# Substitutions in a minibinder against a thiopeptide-type bacteriocin biosynthesis protein

The target was a thiopeptide-type bacteriocin biosynthesis domain-containing protein from Bacillaceae.

Target sequence: MEKWISLHIFHHNMRNYDELIVILNQVMTDLENENEVNKWFYIRYWEGGPHVRLRFLTVNEKKTIQTISEKIQAFWKDAEPIESLTKEQYYRDHKFDGQALPFEKLPWYGDRRIQPIPYVPEIERYGGKDVIQNSEAMFHSSSKLVCFILEKLGLDPAKRFIVGLTLTRLLMEQLLEFDDMEDNIQFTSFYKEYWESFVAGNETDELVLLFKANEKSIRKFYSMLKDNPFVTDQLLRMKNELHVVRDTVQDELYIHRIVASHIHMTNNRLGVSPFVEYYISDYLCTFFEEIHKNGVVTIEEASRV

Starting minibinder, 75 residues: SDEERFRYLFRIVRRANNERLLRFLRRYFGRDIDLDSDELRRIKSEDGFRRFLRRRGVNLRDFFEKHFYRGLRPD

Folding the sequences together gives this model.
């Protein structure tokens, strides 16, 4: 019988973190094509040291774990040795879940470790037990979407943030399906409020100026991704799964929250933090306000801005 | 602002059919709410929804904290 397996892959070298994720996409795609894995996704996580949580649905647990582990070990063998983080360095300035455990009780797994830890789905976060599998299919498409982008584009920090902005807009368009610009403005305003605590006291003009200086690139990436057949296919798959969730949940406010979670987790997969999401939301809110103020004559005009 | 929060919720209320509106009201404002078609139609107006919230002493800031922000996690 198929079951979900979760591997926590501890990897402290942030310089080649994207390369690890691309390698995971390669092995998972091969396993998918061989019918060894039905669905898979990943998230980036903090507890116990920097790690990827790779989750996959399989009937061949031992074989699949061995195949994945061998690929990861080969990657680590070829990679330059690095200075590992210490537990003290990592936890010194971090706040997790709003409550600090004593340092002695905080978990630490160390670098270059693979830990099989049970997957516990966030059922309430995604609309209840009857539709968690639809969100898991969306996680699968989101993972493939992000990995496609990581493989095609060399992401420096500026490009990563612009892509995060672009994906946020595309996910809003495909999943929320707002007809009225006022709804877009309101959603981005409240999404921005979600992350306000991450910027309070550390506000910066740097990201505001980055987005302003790169408006042409933002338009270019939006058009490129919007017209790409692979991107369009993954977004359509997410949209179709969300329609099942909508039909079951029958609560528009709850759906808006579920979509916000999918947007956030897509940015998580891309390596875009809540701090950056605040400024992405600020830009999009202003962008939608300007479109609304100036009137939108055609759908193509809105899509080119 | 509380006016922005009101308008966001009101737009959801206005789009809902009667079955969905009653479900929404029961979920967020009281499971024993039972309103007929005329009462639901009145709530789908700005003044009607403002009166509904006022009569129940709804604090919109607390409402969004409880039902919107706490469901979204940074990790």
């Amino acid at each position: 019988m198929e079951k979900w397996i979760s591997l926590h892959i501890f990897h402290h070298n942030m310089r080649n973190y994207d390369e690890l994720i691309v390698i995971l996409n390669q092995v998972m795609t091969d396993l998918e094509n061989e019918n060894e894995v039905n669905k898979w996704f990943y998230i980036r996580y903090w507890e116990g040291g920097p790690h990827v949580r790779l989750r996959f649905l399989t009937v061949n647990e031992k074989k699949t774990i061995q195949t994945i582990s061998e690929k990861i070990q080969a990657f680590w063998k070829d990679a330059e040795p690095i200075e590992s983080l210490t537990k003290e360095q990592y936890y010194r300035d971090h706040k997790f879940d709003g409550q600090a455990l004593p340092f002695e009780k905080l978990p630490w797994y160390g670098d270059r470790r693979i830990q099989p830890i049970p997957y516990v789905p966030e059922i309430e976060r995604y609309g209840g037990k009857d539709v968690i599998q639809n969100s898991e299919a969306m996680f699968h498409s989101s993972s493939k979407l992000v990995c496609f982008i990581l493989e095609k584009l060399g992401l420096d920090p500026a490009k990563r943030f612009i892509v995060g902005l672009t994906l946020t807009r595309l996910l809003m368009e495909q999943l929320l399906e707002f007809d009225d610009m006022e709804d877009n403005i309101q959603f981005t305003s409240f999404y921005k409020e979600y992350w306000e605590s991450f910027v309070a006291g550390n506000e910066t003009d740097e990201l505001v100026l980055l987005f302003k200086a790169n408006e042409k690139s933002i338009r270019k990436f939006y058009s490129m991704l919007k017209d790409n057949p692979f991107v369009t296919d993954q977004l359509l798959r997410m949209k179709n799964e969300l329609h099942v969730v909508r039909d079951t949940v029958q609560d528009e406010l709850y759906i808006h929250r579920i979509v916000a979670s999918h947007i956030h987790m897509t940015n998580n997969r891309l390596g875009v933090s809540p701090f950056v999401e605040y400024y992405i939301s600020d830009y999009l809110c202003t962008f939608f306000e300007e479109i609304h103020k100036n009137g939108v004559v055609t759908i193509e005009e809105a899509s080119r801005v | 602002s509380d006016e922005e929060r009101f308008r966001y919720l009101f737009r959801i209320v206005r789009r809902a059919n009667n079955e969905r509106l009653l479900r929404f009201l029961r979920r967020y404002f009281g499971r024993d709410i039972d309103l007929d078609s005329d009462e639901l139609r009145r709530i789908k107006s700005e003044d009607g929804f403002r009166r509904f919230l006022r009569r129940r002493g709804v604090n919109l800031r607390d409402f969004f904290e409880k039902h919107f922000y706490r469901g979204l996690r940074p990790d």

The target's site was largely helical. Phe190, Tyr194, Leu253 and His256 offered nonpolar and aromatic surface, bordered by acidic residues including Asp180, Asp183, Asp251 and Glu252. The binder covered it with helices 1, 2 and 5 and a C-terminal loop.

Nothing here was measured: the structures were predicted, and every binding outcome was inferred from them. Each trial was made from, and compared with, the best design so far, called the reference.

## Trial 1: Tyr8→Met and Phe68→Tyr

With Tyr8→Met in binder helix 1 and Phe68→Tyr in helix 5, predicted binding was weaker. Tyr8 had packed against the target's Gln186, Phe190 and His256 and hydrogen-bonded to His256. Methionine kept the packing and reached target Leu253, but lost the hydrogen bond. Tyr68 retained the phenylalanine's contacts with target Leu253, His256 and Arg257 while losing Tyr194.

Removing a hydrogen bond or placing a hydroxyl in a packed region could each be costly, and the trial did not separate them. The starting design remained the reference.

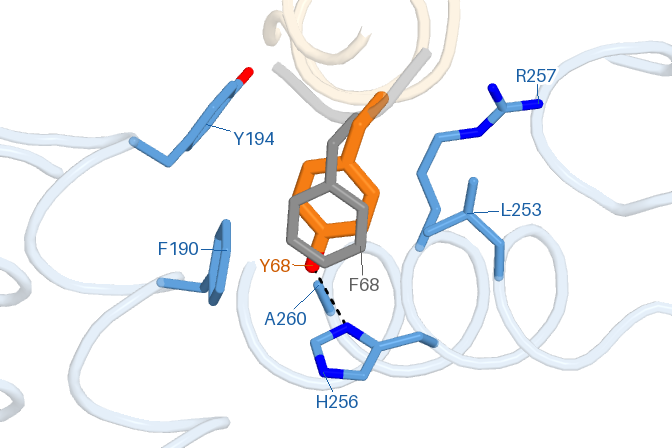
Phe68→Tyr, with the old side chain in gray, the new one in orange, and target residues including Tyr194, Leu253, His256 and Arg257 in blue. Only one of the repeated predictions is pictured each time, with dashes for its possible hydrogen bonds; the text counts only contacts that most of the models share.

## Trial 2: Phe68→Trp

Phe68→Trp in binder helix 5 left predicted binding about the same. The larger ring exchanged the target's Tyr194, Leu253, His256 and Arg257 for Phe187, Phe190 and Ala260. It apparently traded one packing surface for another of similar value, and was not kept.

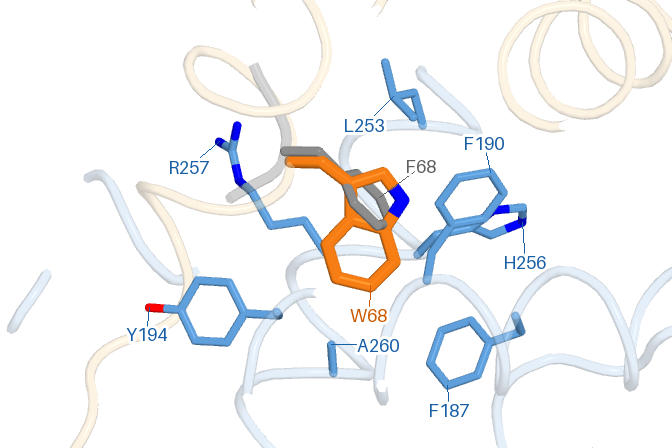
Phe68→Trp among target residues including Phe187, Phe190, Tyr194, Leu253 and Ala260.

## Trial 3: His67→Asp

His67→Asp, also in binder helix 5, was predicted to impair binding severely. Both residues made a backbone hydrogen bond with target Arg257, and binder Tyr69 even gained one with target Tyr194, so the contacts did not explain the loss. Aspartate formed no salt bridge with the arginine. Its charge may have been poorly accommodated, or it may have destabilized the helix. His67 stayed.

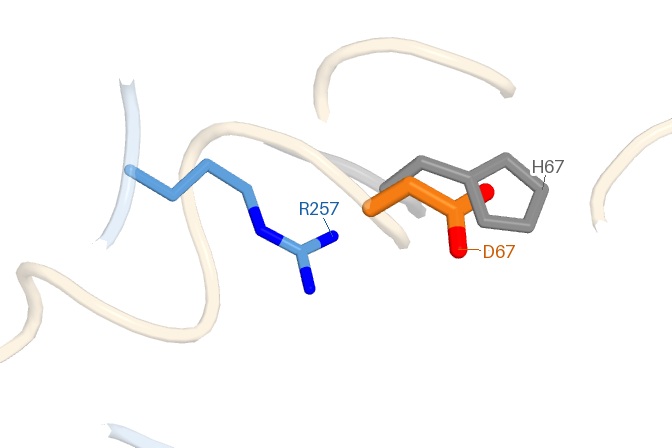
His67→Asp beside target Arg257.

## Trial 4: Arg15→Trp

Arg15→Trp in binder helix 1 produced a far poorer predicted binder. Arginine had formed salt bridges with the target's Asp183 and Glu252, whereas tryptophan found no consistent partner. Binder Phe68 also lost contact with target Leu253. A neutral ring cannot replace a cation between carboxylates, which probably accounted for much of the loss. The substitution was discarded.

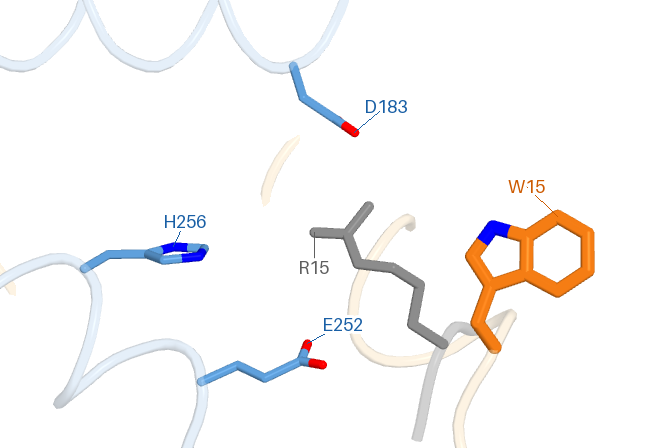
Arg15→Trp with target Asp183, Glu252 and His256.

## Trial 5: Arg27→Lys

Arg27→Lys in binder helix 2 was computed to be favorable. Arginine had both packed against target Asp251 and formed a salt bridge with it. Lysine preserved the bridge, though not the packing in this model. A smaller cation evidently sufficed, but the contacts did not show why it was preferred. The Lys27 design became the reference.

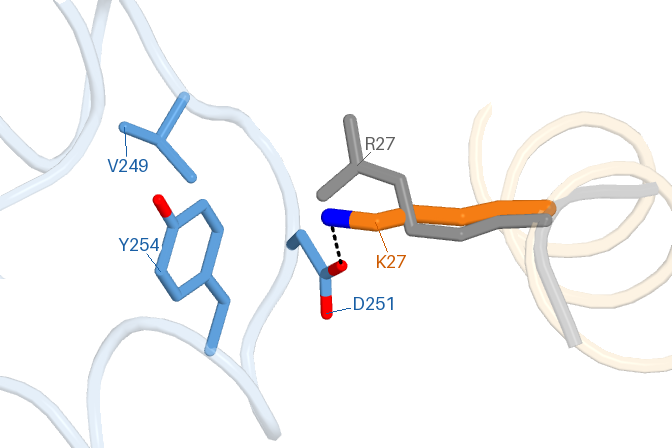
Arg27→Lys near target Val249, Asp251 and Tyr254.

## Trial 6: Phe64→Trp

Predicted binding scarcely changed with Phe64→Trp in binder helix 5. Either ring packed against target Phe190, and binder Tyr69 gained a hydrogen bond to that residue's backbone. There seemed to be room for a larger aromatic group, but no advantage from it alone. The reference retained Phe64.

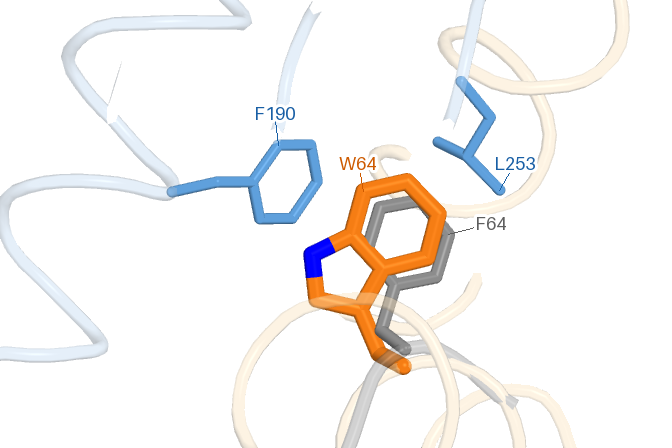
Phe64→Trp beside target Phe190 and Leu253.

## Trial 7: Tyr69→Asp

Tyr69→Asp in binder helix 5 was expected to hurt binding. Tyrosine had lain against the target's Phe190, Glu193 and Tyr194, with a hydrogen bond to Glu193. Aspartate touched only Tyr194, through packing and a backbone hydrogen bond. The likely costs were lost aromatic surface and a negative charge near the glutamate. Tyr69 was retained.

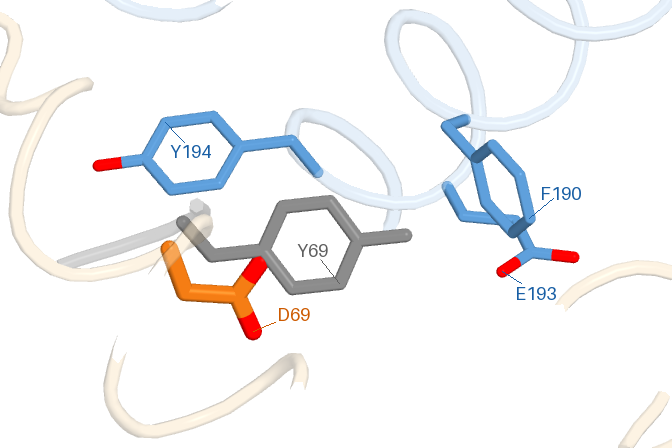
Tyr69→Asp with target Phe190, Glu193 and Tyr194.

## Trial 8: Glu4→Met

Glu4→Met in binder helix 1 made little difference to predicted binding. Glutamate had rested against target Gln186, while methionine only grazed Ser189 and Phe190. Binder Pro74 picked up a contact with target His264. The new nonpolar side chain probably buried too little surface to matter, and the reference stood.

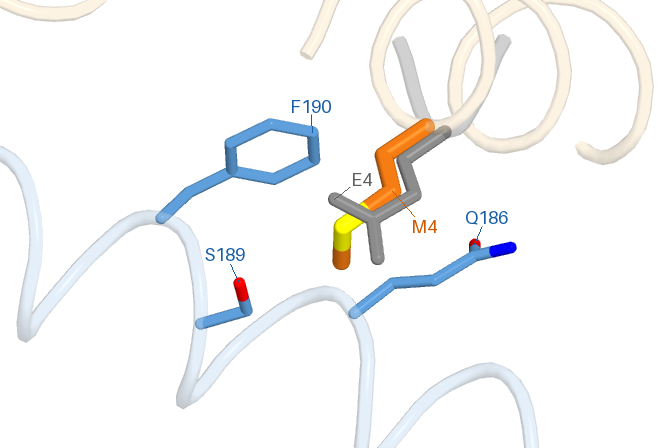
Glu4→Met near target Gln186, Ser189 and Phe190.

## Trial 9: Phe64→Trp and Phe68→Trp

When Phe64→Trp and Phe68→Trp were combined in binder helix 5, predicted binding was stronger. Trp64 maintained the contact with target Phe190. In the reference, Phe68 had packed against the target's His256 and Arg257. Trp68 kept both, added Phe187 and Phe190, and hydrogen-bonded to the Phe190 backbone, as an indole NH can and a phenyl ring cannot. Binder Tyr69 lost its contact with Phe190.

Neither tryptophan had improved the prediction alone. Lying a helical turn apart, they may have positioned each other so that Trp68 spanned both sides of the site. However, Trp68 alone had been tried only before Lys27 was introduced, so cooperation remained an inference. Both were carried forward.

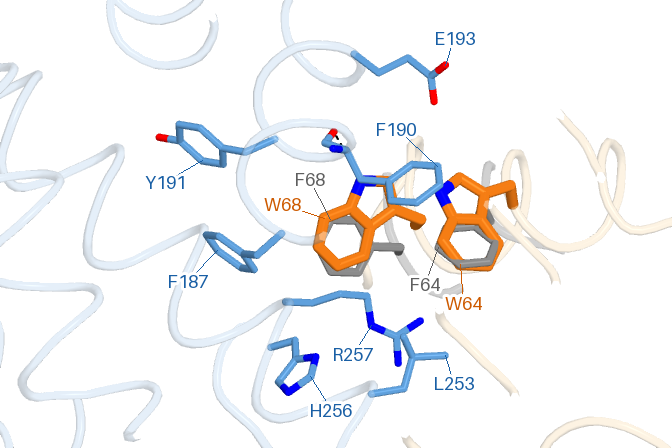
Phe64→Trp and Phe68→Trp among target residues including Phe187, Phe190, His256 and Arg257.

## Trial 10: Leu72→Asn

Leu72→Asn in the binder's C-terminal loop was predicted to improve binding. In the reference, leucine only brushed the target's Arg125 and Arg257. Asparagine packed against target Tyr194, while binder Trp68 gained target Leu253 and binder Pro74 gained target His264. Asparagine suits turns and tolerates solvent, so it may have let the loop settle more closely than a poorly buried leucine did. This design became the reference.

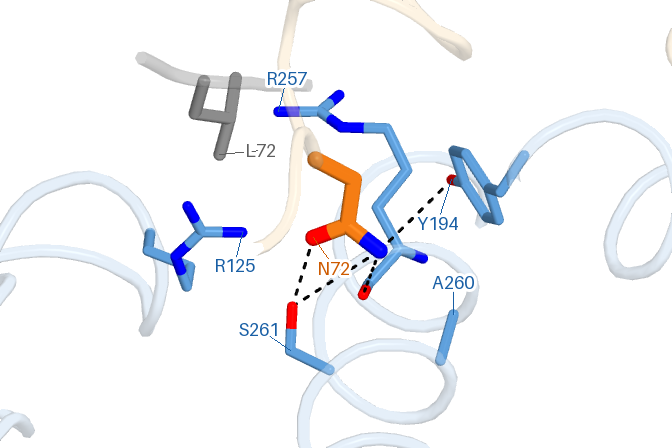
Leu72→Asn, with the old binder laid onto the new pose, near target residues including Arg125, Tyr194 and Arg257.

## Trial 11: His67→Tyr

His67→Tyr in binder helix 5 was computed to be roughly neutral. The backbone hydrogen bond with target Arg257 persisted. Since aspartate had preserved it too, the differing outcomes suggested that this position tolerated a ring much better than a short, acidic side chain. The reference kept histidine.

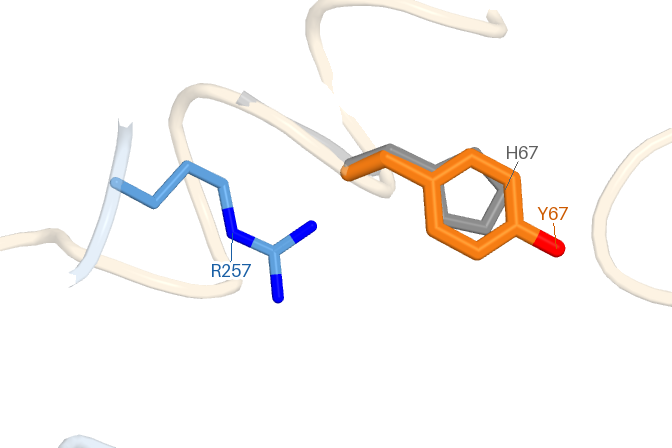
His67→Tyr beside target Arg257.

## Trial 12: Arg23→Tyr

With Arg23→Tyr in binder helix 2, predicted binding held about level. Arginine had packed against and hydrogen-bonded to target Gln250, whereas tyrosine merely skimmed Val249, Gln250 and Asp251. Elsewhere, binder Arg11 gained a salt bridge with target Glu182, and binder Leu9 lost target Leu253. Either the Gln250 bond contributed little or the changes offset one another. Arg23 stayed.

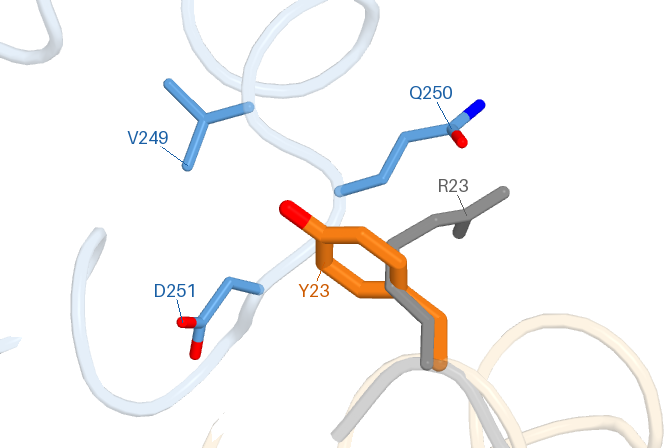
Arg23→Tyr near target Val249, Gln250 and Asp251.

## Trial 13: Arg73→Lys

Arg73→Lys in the binder's C-terminal loop had no appreciable effect on predicted binding. Both residues made a backbone hydrogen bond with target Arg125. With charge and contact conserved, the two were apparently interchangeable, and the reference was unchanged.

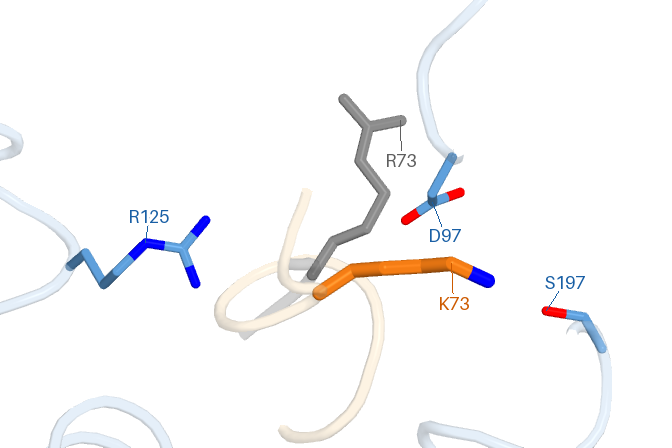
Arg73→Lys with target Asp97, Arg125 and Ser197.

## Trial 14: Glu4→Arg and Arg5→Tyr

Glu4→Arg together with Arg5→Tyr, in binder helix 1, gave a comparable predicted binder. Both positions packed against target Phe190 before and after. Arg4 added a hydrogen bond to target Ser189 and a salt bridge with Glu193, while target Leu253 gained binder Trp64 and lost binder Leu9. The new polar interactions may have done little more than replace bonds to water. The pair was not adopted.

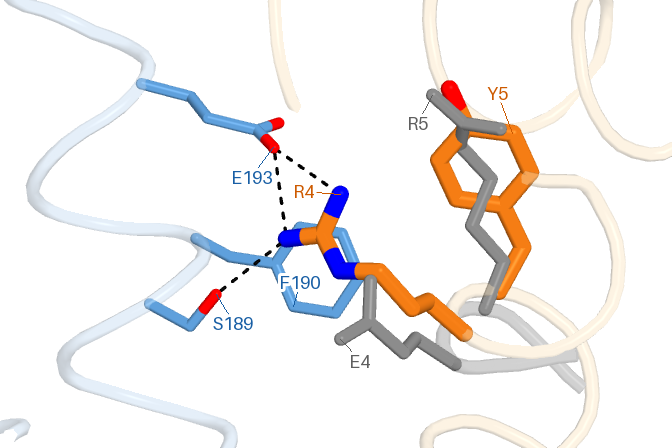
Glu4→Arg and Arg5→Tyr beside target Ser189, Phe190 and Glu193.

## The resulting design

The best design came from trial 10 and carried Arg27→Lys, Phe64→Trp, Phe68→Trp and Leu72→Asn. Its predicted binding was far stronger than that of the starting design, and its interface was modelled with confidence.

Final sequence: SDEERFRYLFRIVRRANNERLLRFLRKYFGRDIDLDSDELRRIKSEDGFRRFLRRRGVNLRDFWEKHWYRGNRPD

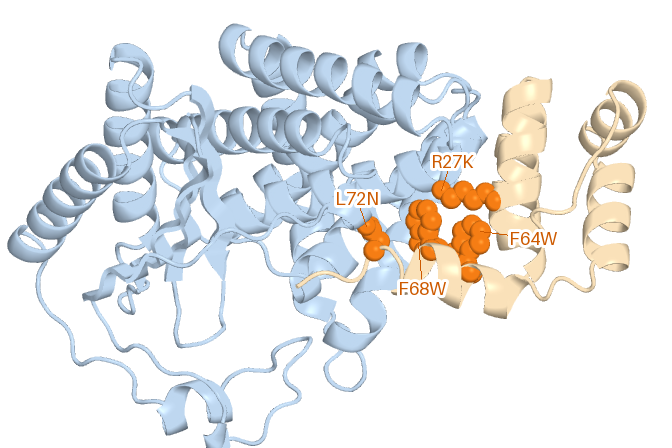
The final complex, with the target in pale blue, the binder in pale orange, and side chains that differ from the start as orange spheres.

## What the target wants from a binder

The predictions favored an aromatic center, with tryptophans together at binder positions 64 and 68. In the final model, Trp64 lay against target Phe190, and Trp68 reached the target's Phe187, Phe190, Tyr194, Leu253, His256 and Arg257. Binder Tyr69 covered target Tyr194, and binder Tyr8 combined packing with a hydrogen bond to target His256. The binder's Leu9, Ile12, Phe24, Tyr28 and Phe63 surrounded target Leu253, although none was varied.

Along the acidic border, the predictions favored cations: binder Arg15 for target Asp183 and Glu252, and binder Lys27 for target Asp251. Binder Arg11, also untested, paired with target Asp180 and Asp183. In the binder's loop, asparagine was preferred to leucine at position 72, while positions 4, 5, 23 and 73 tolerated the changes tried without predicted gain.

The substitutions to avoid, by these predictions, were above all tryptophan at binder position 15 and aspartate at 67, followed by aspartate at 69 and the combination of Met8 with Tyr68.